# Minibinder swaps against Brevundimonas HPr kinase/phosphorylase

The target is HPr kinase/phosphorylase from Brevundimonas.

Target sequence: MAAVHATVAARSAPFGWGGVALIGKPGCGKSDLLLRLLDAGWRLVADDYAEIFLSAGRLYAQAPPAVAGRMEVRGLGIVPRSPLPLARLVLAVTCDQGSPERLPEPERLSLSGGSLPLIRLSPLEASAPARVAAAFDRFRSGMD

Starting binder: SLERVKKQLKSLKNLLKRLEKTLKKITDKQDKKEYKAWEKKVKSEIKEYEKKIKKLKKKKKKKK

Folding the sequences together gives this model.
Amino acid sequence: MAAVHATVAARSAPFGWGGVALIGKPGCGKSDLLLRLLDAGWRLVADDYAEIFLSAGRLYAQAPPAVAGRMEVRGLGIVPRSPLPLARLVLAVTCDQGSPERLPEPERLSLSGGSLPLIRLSPLEASAPARVAAAFDRFRSGMD
Amino acid sequence: SLERVKKQLKSLKNLLKRLEKTLKKITDKQDKKEYKAWEKKVKSEIKEYEKKIKKLKKKKKKKK
């Protein structure tokens, strides 16, 4: 199982915990978005690196063993609430300034032998947490 | 196809093993309850795939 450079936060879904993979360069605002998601009630699964695997057509994420159970977020230090140990991924978010005004065709990201719906956004925009939540709600059923 | 269903069953059994390891790491009582419920759903799914495999094997036998 290979680690992927991604941050994963999770929210409740019909099947259990549904995860969003945040992907982007250092300094793109990924940590600030994570903080705002956590403040909105999302749970941390993995910060910076996640182990991602495929099972029965579904992608799952967990923290690598070397960093499991610990997380540091800019301005918070070590987060006291325990990270969730596993989530089923339902969405990927790339953190960039690409085409914010267009409503493009939903893209997909190929990852670890599977694929996920992909949205692109700037993590520093005020709307970013709401856009992640809206996209998550579209895909959180994760049916089969 | 029997081979596709067998492959999916194997991956579900691997997921179950990971969930069992995950449950050992959980200390929060509410989180543990939610992951136990998830484990039960995976076990049920495994049973459905096992039934599907049995039915597909019978159909192969009838086709001779």
């Amino acid at each position: 199982m290979a680690a992927v450079h991604a941050t994963v936060a999770a929210r409740s879904a019909p099947f259990g915990w549904g995860g969003v993979a945040l992907i982007g360069k250092p300094g793109c605002g990924k940590s600030d978005l994570l903080l705002r998601l956590l403040d909105a009630g999302w749970r941390l699964v993995a910060d910076d690196y996640a182990e991602i695997f495929l099972s029965a057509g579904r992608l799952y994420a967990q923290a690598p063993p070397a960093v499991a159970g610990r997380m540091e977020v800019r301005g918070l230090g070590i987060v006291p609430r325990s990270p969730l140990p596993l989530a089923r991924l339902v969405l990927a978010v790339t953190c960039d300034q690409g085409s914010p005004e267009r409503l493009p065709e939903p893209e997909r990201l190929s990852l670890s032998g599977g694929s996920l719906p992909l949205i692109r956004l700037s993590p520093l925009e005020a709307s970013a947490p709401a856009r992640v939540a809206a996209a998550f709600d579209r895909f959180r059923s994760g049916m089969d | 196809s029997l081979e596709r269903v067998k492959k999916q069953l194997k991956s579900l059994k691997n997921l179950l093993k990971r969930l069992e390891k995950t449950l050992k790491k959980i200390t929060d009582k509410q989180d543990k309850k939610e992951y136990k419920a998830w484990e039960k759903k995976v076990k049920s799914e495994i049973k459905e795939y096992e039934k599907k495999i049995k039915k597909l094997k019978k159909k192969k036998k009838k086709k001779k």

Every structure and outcome here is a computed prediction, with nothing measured at the bench.

## Round 1: W38M

Swapping Trp38 for methionine in the binder's second helix improves predicted binding, and W38M is kept. The tryptophan lies against target Tyr60, Leu86, Ala87 and Arg88, and methionine reaches all but Leu86. Binder Glu34 also moves its hydrogen bond from target Trp17 to Ser12. A slimmer, flexible hydrophobic side chain may let the helix settle more comfortably.

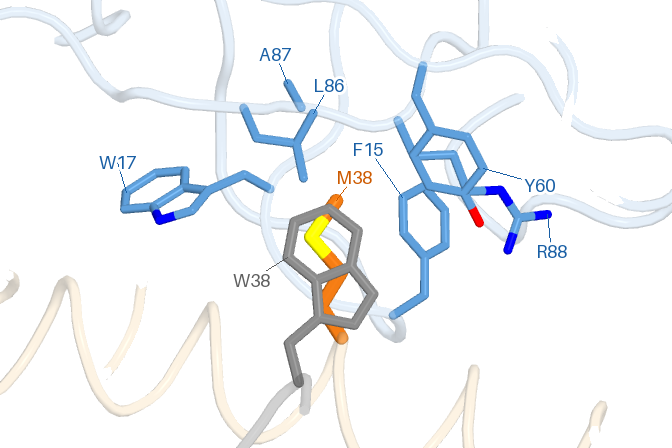
W38M near target Tyr60, Leu86, Ala87 and Arg88, with the old side chain gray, the new one orange and target residues blue. Throughout, dashed lines are the polar contacts of just the one model drawn; the text goes by what most predictions agree on, which may be fewer bonds.

## Round 2: R4K and R18K

With R4K and R18K in the first helix, the modelled interaction gets stronger, and both carry forward. Position 4 has no lasting target contact either way. Binder Lys18, like the arginine, rests against target Phe53 and Leu86 and hydrogen-bonds to Gln62. Binder Lys41 gains target Phe15, while binder Met38 loses target Arg88. These shifts do not clearly explain the gain or single out either swap.

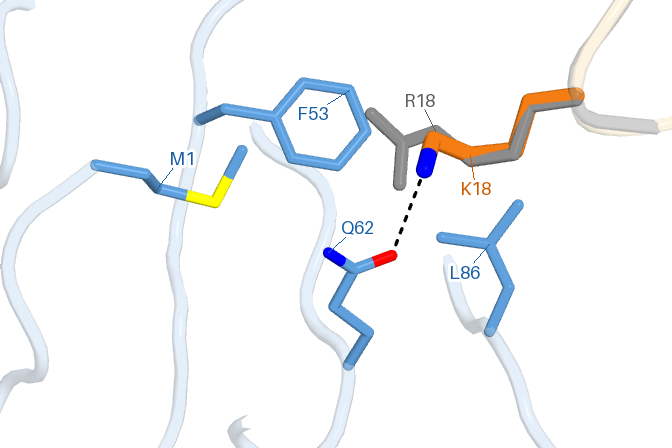
R18K beside target Phe53, Gln62 and Leu86.

## Round 3: L12N and L15E

The first-helix swaps L12N and L15E sharply reduce predicted binding. Binder Leu12 sits against target Ala56, which asparagine only grazes. At position 15, glutamate gives up leucine's contact with target Phe53, forming a salt bridge to Arg58 and a hydrogen bond to Tyr60. Binder Ser11 also loses hydrogen bonds to target Ser55. The new polar bonds apparently cannot repay these losses.

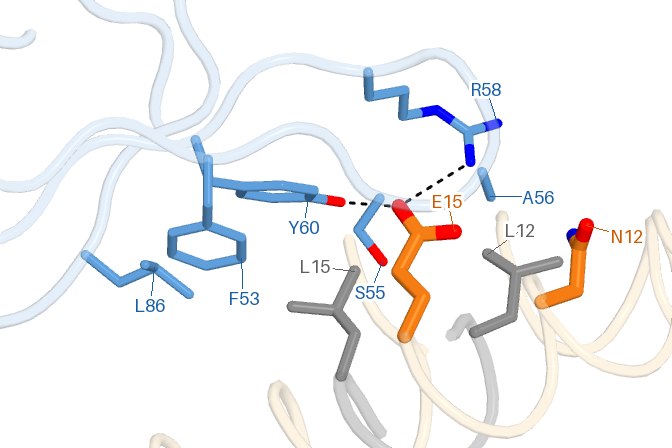
L12N and L15E with target Phe53, Ala56, Arg58 and Tyr60.

## Round 4: D31L

D31L, early in the second helix, underperforms the best design so far in silico. Binder Asp31 forms a salt bridge with target Arg43, whereas leucine merely brushes target Trp17, Leu84 and Pro85. Binder Lys18 also loses its hold on target Gln62 and Leu86. The swap seems to surrender a charge pair for little hydrophobic contact.

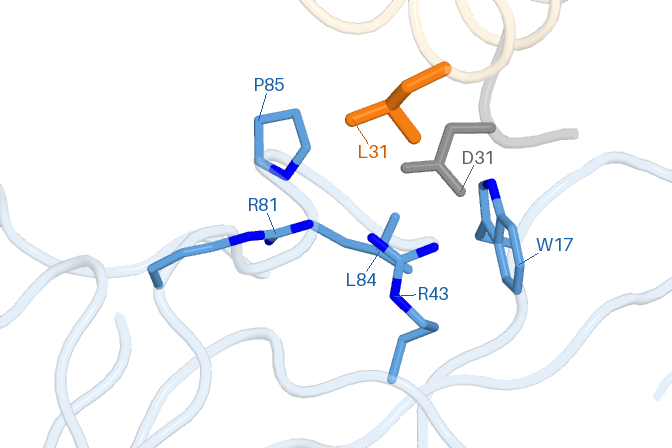
D31L among target Trp17, Arg43, Leu84 and Pro85.

## Round 5: K24A and Y35N

Combining K24A in the first helix with Y35N in the second makes the modelled interaction much weaker. Position 24 engages the target in neither form. Binder Tyr35 lies against target Trp17, Pro85 and Leu86 and hydrogen-bonds to the Leu86 backbone, while the short asparagine hardly reaches Trp17. Losing the tyrosine is the likelier cause, though it is not tested alone.

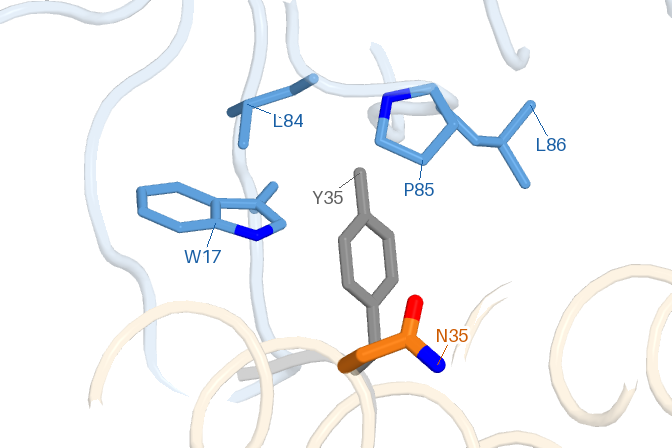
Y35N with target Trp17, Pro85 and Leu86.

## Round 6: A37N

A37N in the second helix leaves predicted binding essentially unchanged and is not adopted. Binder Ala37 skims the target loop of Pro14, Phe15 and Gly16, and asparagine adds a hydrogen bond to the Pro14 backbone. That bond may only replace one the amide would otherwise make with water.

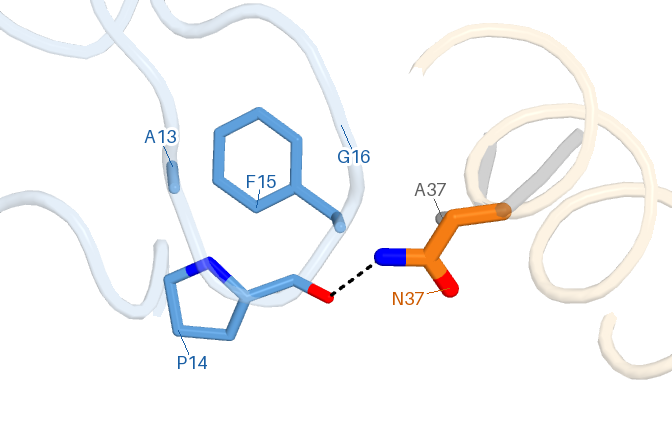
A37N next to target Pro14, Phe15 and Gly16.

## Round 7: S11Y and A37M

Predicted binding is reduced by S11Y in the first helix together with A37M in the second. Binder Ser11 nestles against target Ser55 and hydrogen-bonds to both Ser55 and Ala56, but tyrosine retains only a backbone bond to Ser55. Binder Met37 settles against target Gly16, which probably cannot offset losing the small serine's close fit.

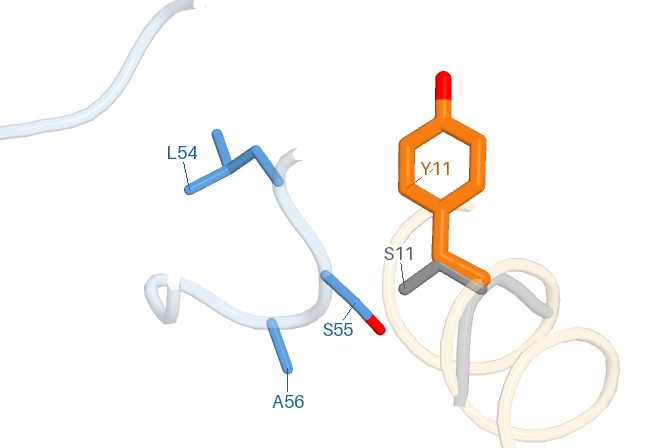
S11Y beside target Leu54, Ser55 and Ala56.

## Round 8: L15I and A37N

The variant with L15I and A37N underperforms by a wide margin in silico. Binder Ile15 still meets target Phe53 and Tyr60 and adds Ser55, while binder Asn37 bonds to the target's Pro14 backbone and touches Phe15. Since A37N alone is neutral, suspicion falls on isoleucine. Its branching near the backbone may fit poorly, but the contacts do not explain so large a drop.

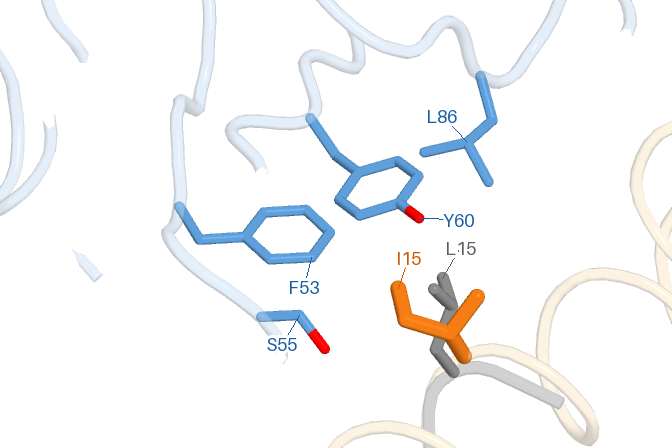
L15I with target Phe53, Ser55 and Tyr60.

## Round 9: D31I and E34D

D31I and E34D, both in the second helix, greatly reduce predicted binding. Beforehand, binder Asp31 pairs with target Arg43, and binder Glu34 hydrogen-bonds to target Ser12 while lying along Gly16 and Trp17. The variant cannot be placed reliably on the target, so its contacts are unknown. Removing a charge and shortening its neighbour may loosen this end of the helix.

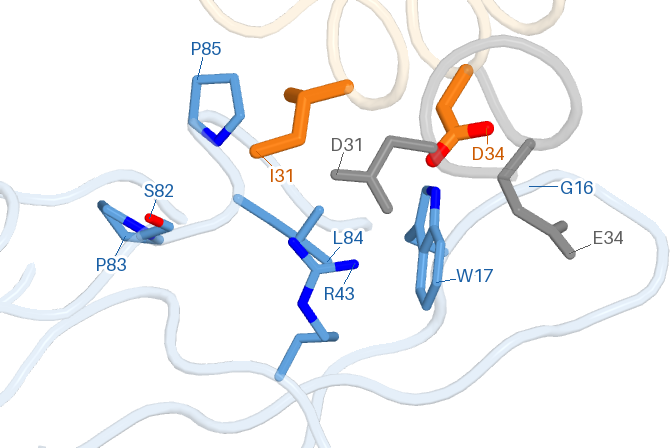
D31I and E34D with target Gly16, Trp17 and Arg43.

## Round 10: D28S and E34I

After D28S in the binder's loop and E34I in its second helix, predicted binding is about the same, and neither is kept. Serine drops the salt bridge from binder Asp28 to target Arg81. Isoleucine loses the hydrogen bond to target Ser12 but still covers Ser12, Gly16 and Trp17. Either these polar links are dispensable or the swaps offset each other.

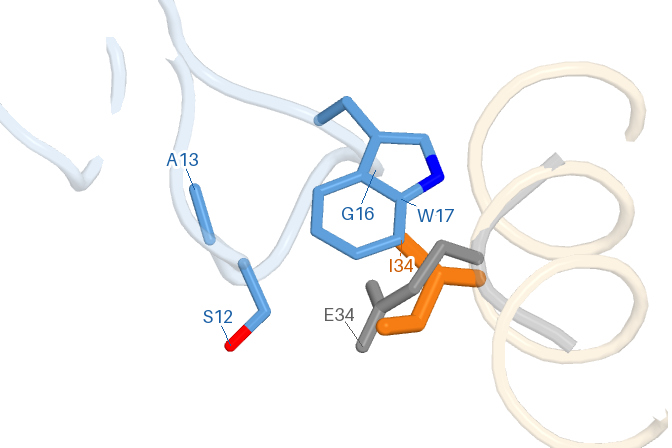
E34I against target Ser12, Gly16 and Trp17.

## Round 11: L15E

On its own, L15E makes the modelled interaction far weaker. Glutamate again abandons target Phe53 while bonding to Arg58 and Tyr60, and binder Leu19 loses target Leu86. This swap is therefore enough for a large drop without L12N. The target's aromatic patch appears to prefer a hydrophobic partner, even when a charge can find a salt bridge.

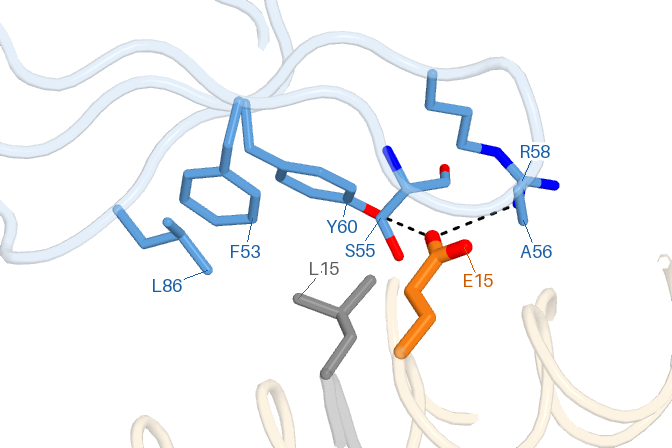
L15E among target Phe53, Arg58 and Tyr60.

## Round 12: K18T and E34Y

Pairing K18T with E34Y, one on each helix, reduces predicted binding. Threonine loses binder Lys18's contact with target Phe53 and its hydrogen bond to Gln62, and only skims Leu86. Binder Tyr34 covers the same target residues as glutamate, without the Ser12 hydrogen bond. Because isoleucine at 34 behaves similarly in a neutral variant, the shortened residue 18 is the more plausible cause.

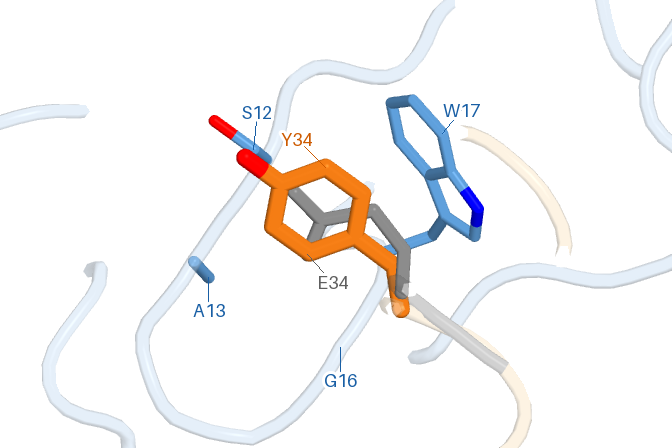
E34Y beside target Ser12, Gly16 and Trp17.

## Round 13: K18N

The single swap K18N underperforms heavily in silico. Asparagine preserves the hydrogen bond to target Gln62 but loses Phe53 and Leu86, and binder Ser11 no longer bonds to the backbone of target Ala56. This suggests that the long hydrocarbon stem shared by lysine and arginine matters here, and that a polar tip is not enough.

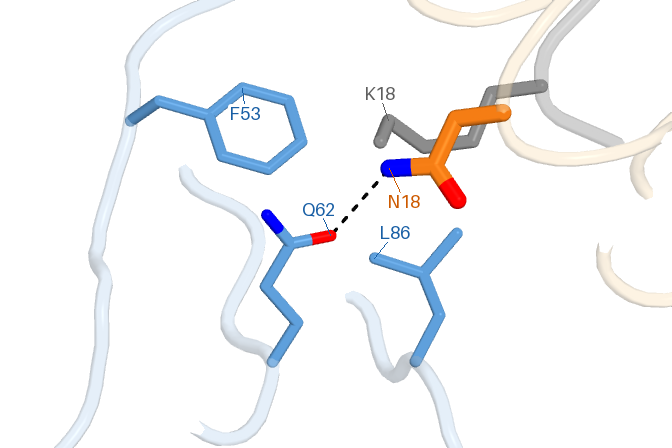
K18N with target Phe53, Gln62 and Leu86.

## Round 14: L19F and E45F

With L19F in the first helix and E45F in the second, predicted binding falls steeply. In the best design so far, binder Leu19 touches target Leu86 and binder Glu45 pairs with target Arg58. The variant's placement is too uncertain to read contacts from. Crowding at 19 and the missing charge at 45 are both possible causes.

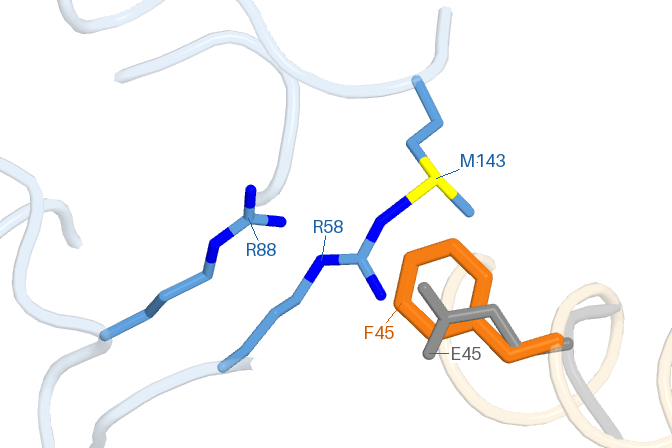
E45F, with the variant laid onto the earlier design's pose, near target Arg58, Arg88 and Met143.

## Round 15: D28E and Y35N

The modelled interaction gets much weaker when the loop swap D28E accompanies Y35N. Glutamate loses binder Asp28's salt bridge to target Arg81 and only grazes Arg43 and Ser82. Binder Asn35 holds none of tyrosine's contacts with target Trp17, Pro85 and Leu86. Round 10 loses the same salt bridge at no net cost, which again points to the tyrosine.

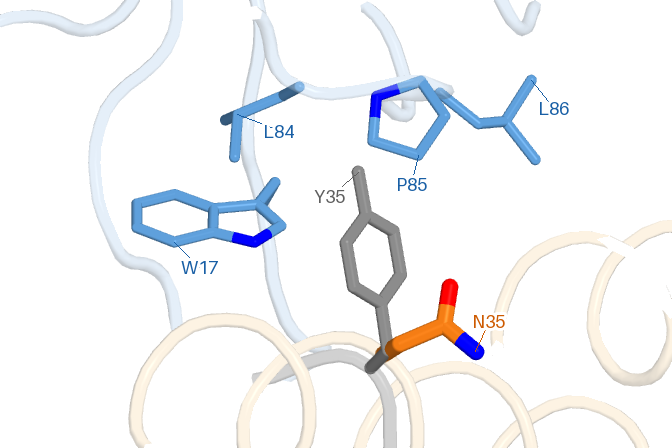
Y35N near target Trp17, Leu84, Pro85 and Leu86.

## Round 16: L15F and E48L

L15F plus the second-helix swap E48L underperforms in silico. Position 48 makes no lasting target contact before or after. Binder Phe15 keeps target Phe53 and Tyr60 and adds Ser55 and Leu86, but binder Lys18 and Leu19 both lose that same Leu86. The larger ring may gain its contacts by displacing its neighbours.

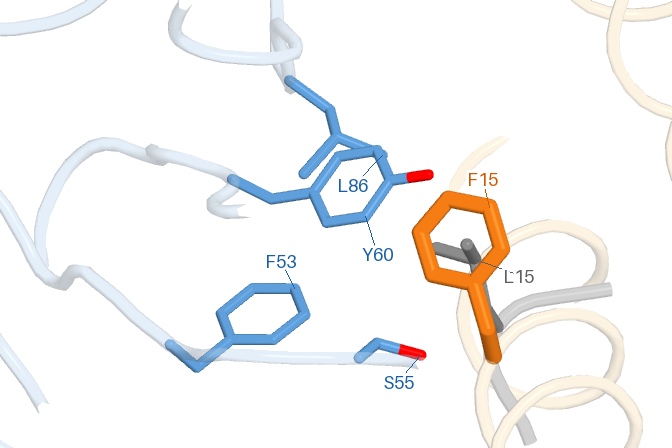
L15F among target Phe53, Ser55, Tyr60 and Leu86.

## Round 17: Q8D and E45D

Q8D in the first helix and E45D in the second improve predicted binding, and both are kept. Binder Asp8 touches target Ala56 as glutamine does, and binder Asp45 preserves the salt bridge to target Arg58. Binder Lys41 loses target Phe15. The contacts leave the gain unexplained, and neither swap can be credited alone.

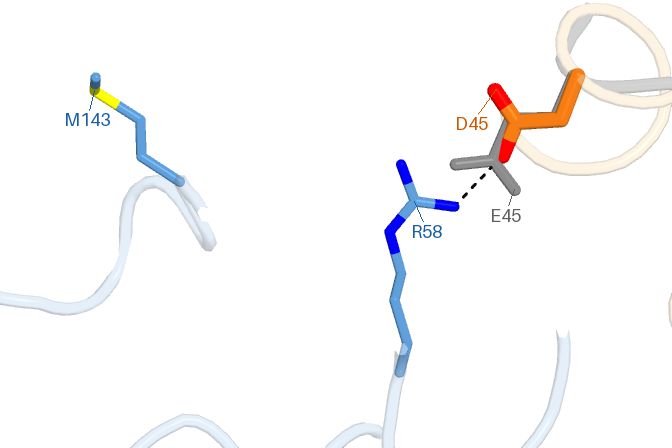
E45D beside target Arg58 and Met143.

## Round 18: N14D and K58A

Predicted binding is effectively unchanged by N14D in the first helix and K58A in the second, so neither carries forward. Neither binder position holds a consistent target contact before or after, which probably explains why altering their charge matters little.

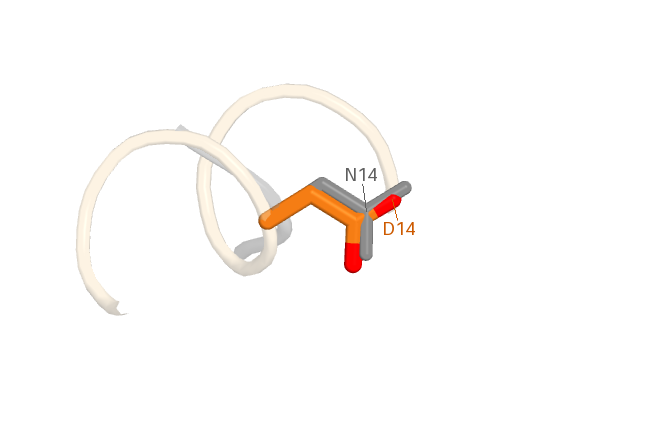
N14D, with no target residue close enough to be drawn.

## The final design and what the target favors

The best design overall comes from round 17 and carries R4K, Q8D, R18K, W38M and E45D. It far outperforms the starting binder in silico, and its interface is predicted with confidence.

Final binder: SLEKVKKDLKSLKNLLKKLEKTLKKITDKQDKKEYKAMEKKVKSDIKEYEKKIKKLKKKKKKKK

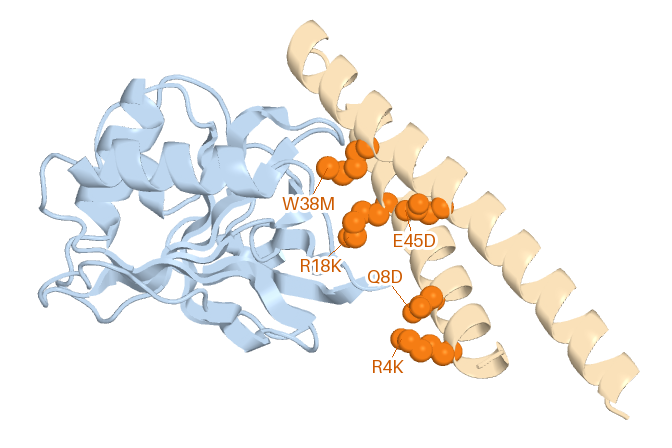
The whole final complex, with the target pale blue, the binder pale orange and side chains that differ from the start as orange spheres.

On the binder's first helix, the predictions favor leucine at 15 against target Phe53 and Tyr60, since variants with glutamate, isoleucine or phenylalanine all fare worse. They also favor a long side chain such as lysine at 18, spanning target Phe53, Leu86 and Gln62, and probably a small hydrogen-bonding serine at 11 beside target Ser55. Binder Leu12 and Leu19 add hydrophobic contact with target Ala56 and Leu86, respectively.

On the second helix, the predictions favor tyrosine at 35 against target Trp17, Pro85 and Leu86. Methionine is preferred to tryptophan at 38, and in the final model it touches target Trp17 and shares a backbone hydrogen bond with Phe15. Acidic residues at binder positions 31 and 45 appear to suit target Arg43 and Arg58, while positions 28, 34 and 37 seem to tolerate some change.

The swaps to avoid, on these predictions, are those that shorten binder residue 18 or 35, put a negative charge at 15, or replace the acids at 31 and 45 with hydrophobic groups. An added hydrogen bond or salt bridge does not by itself mean stronger predicted binding, especially when it costs hydrophobic contact.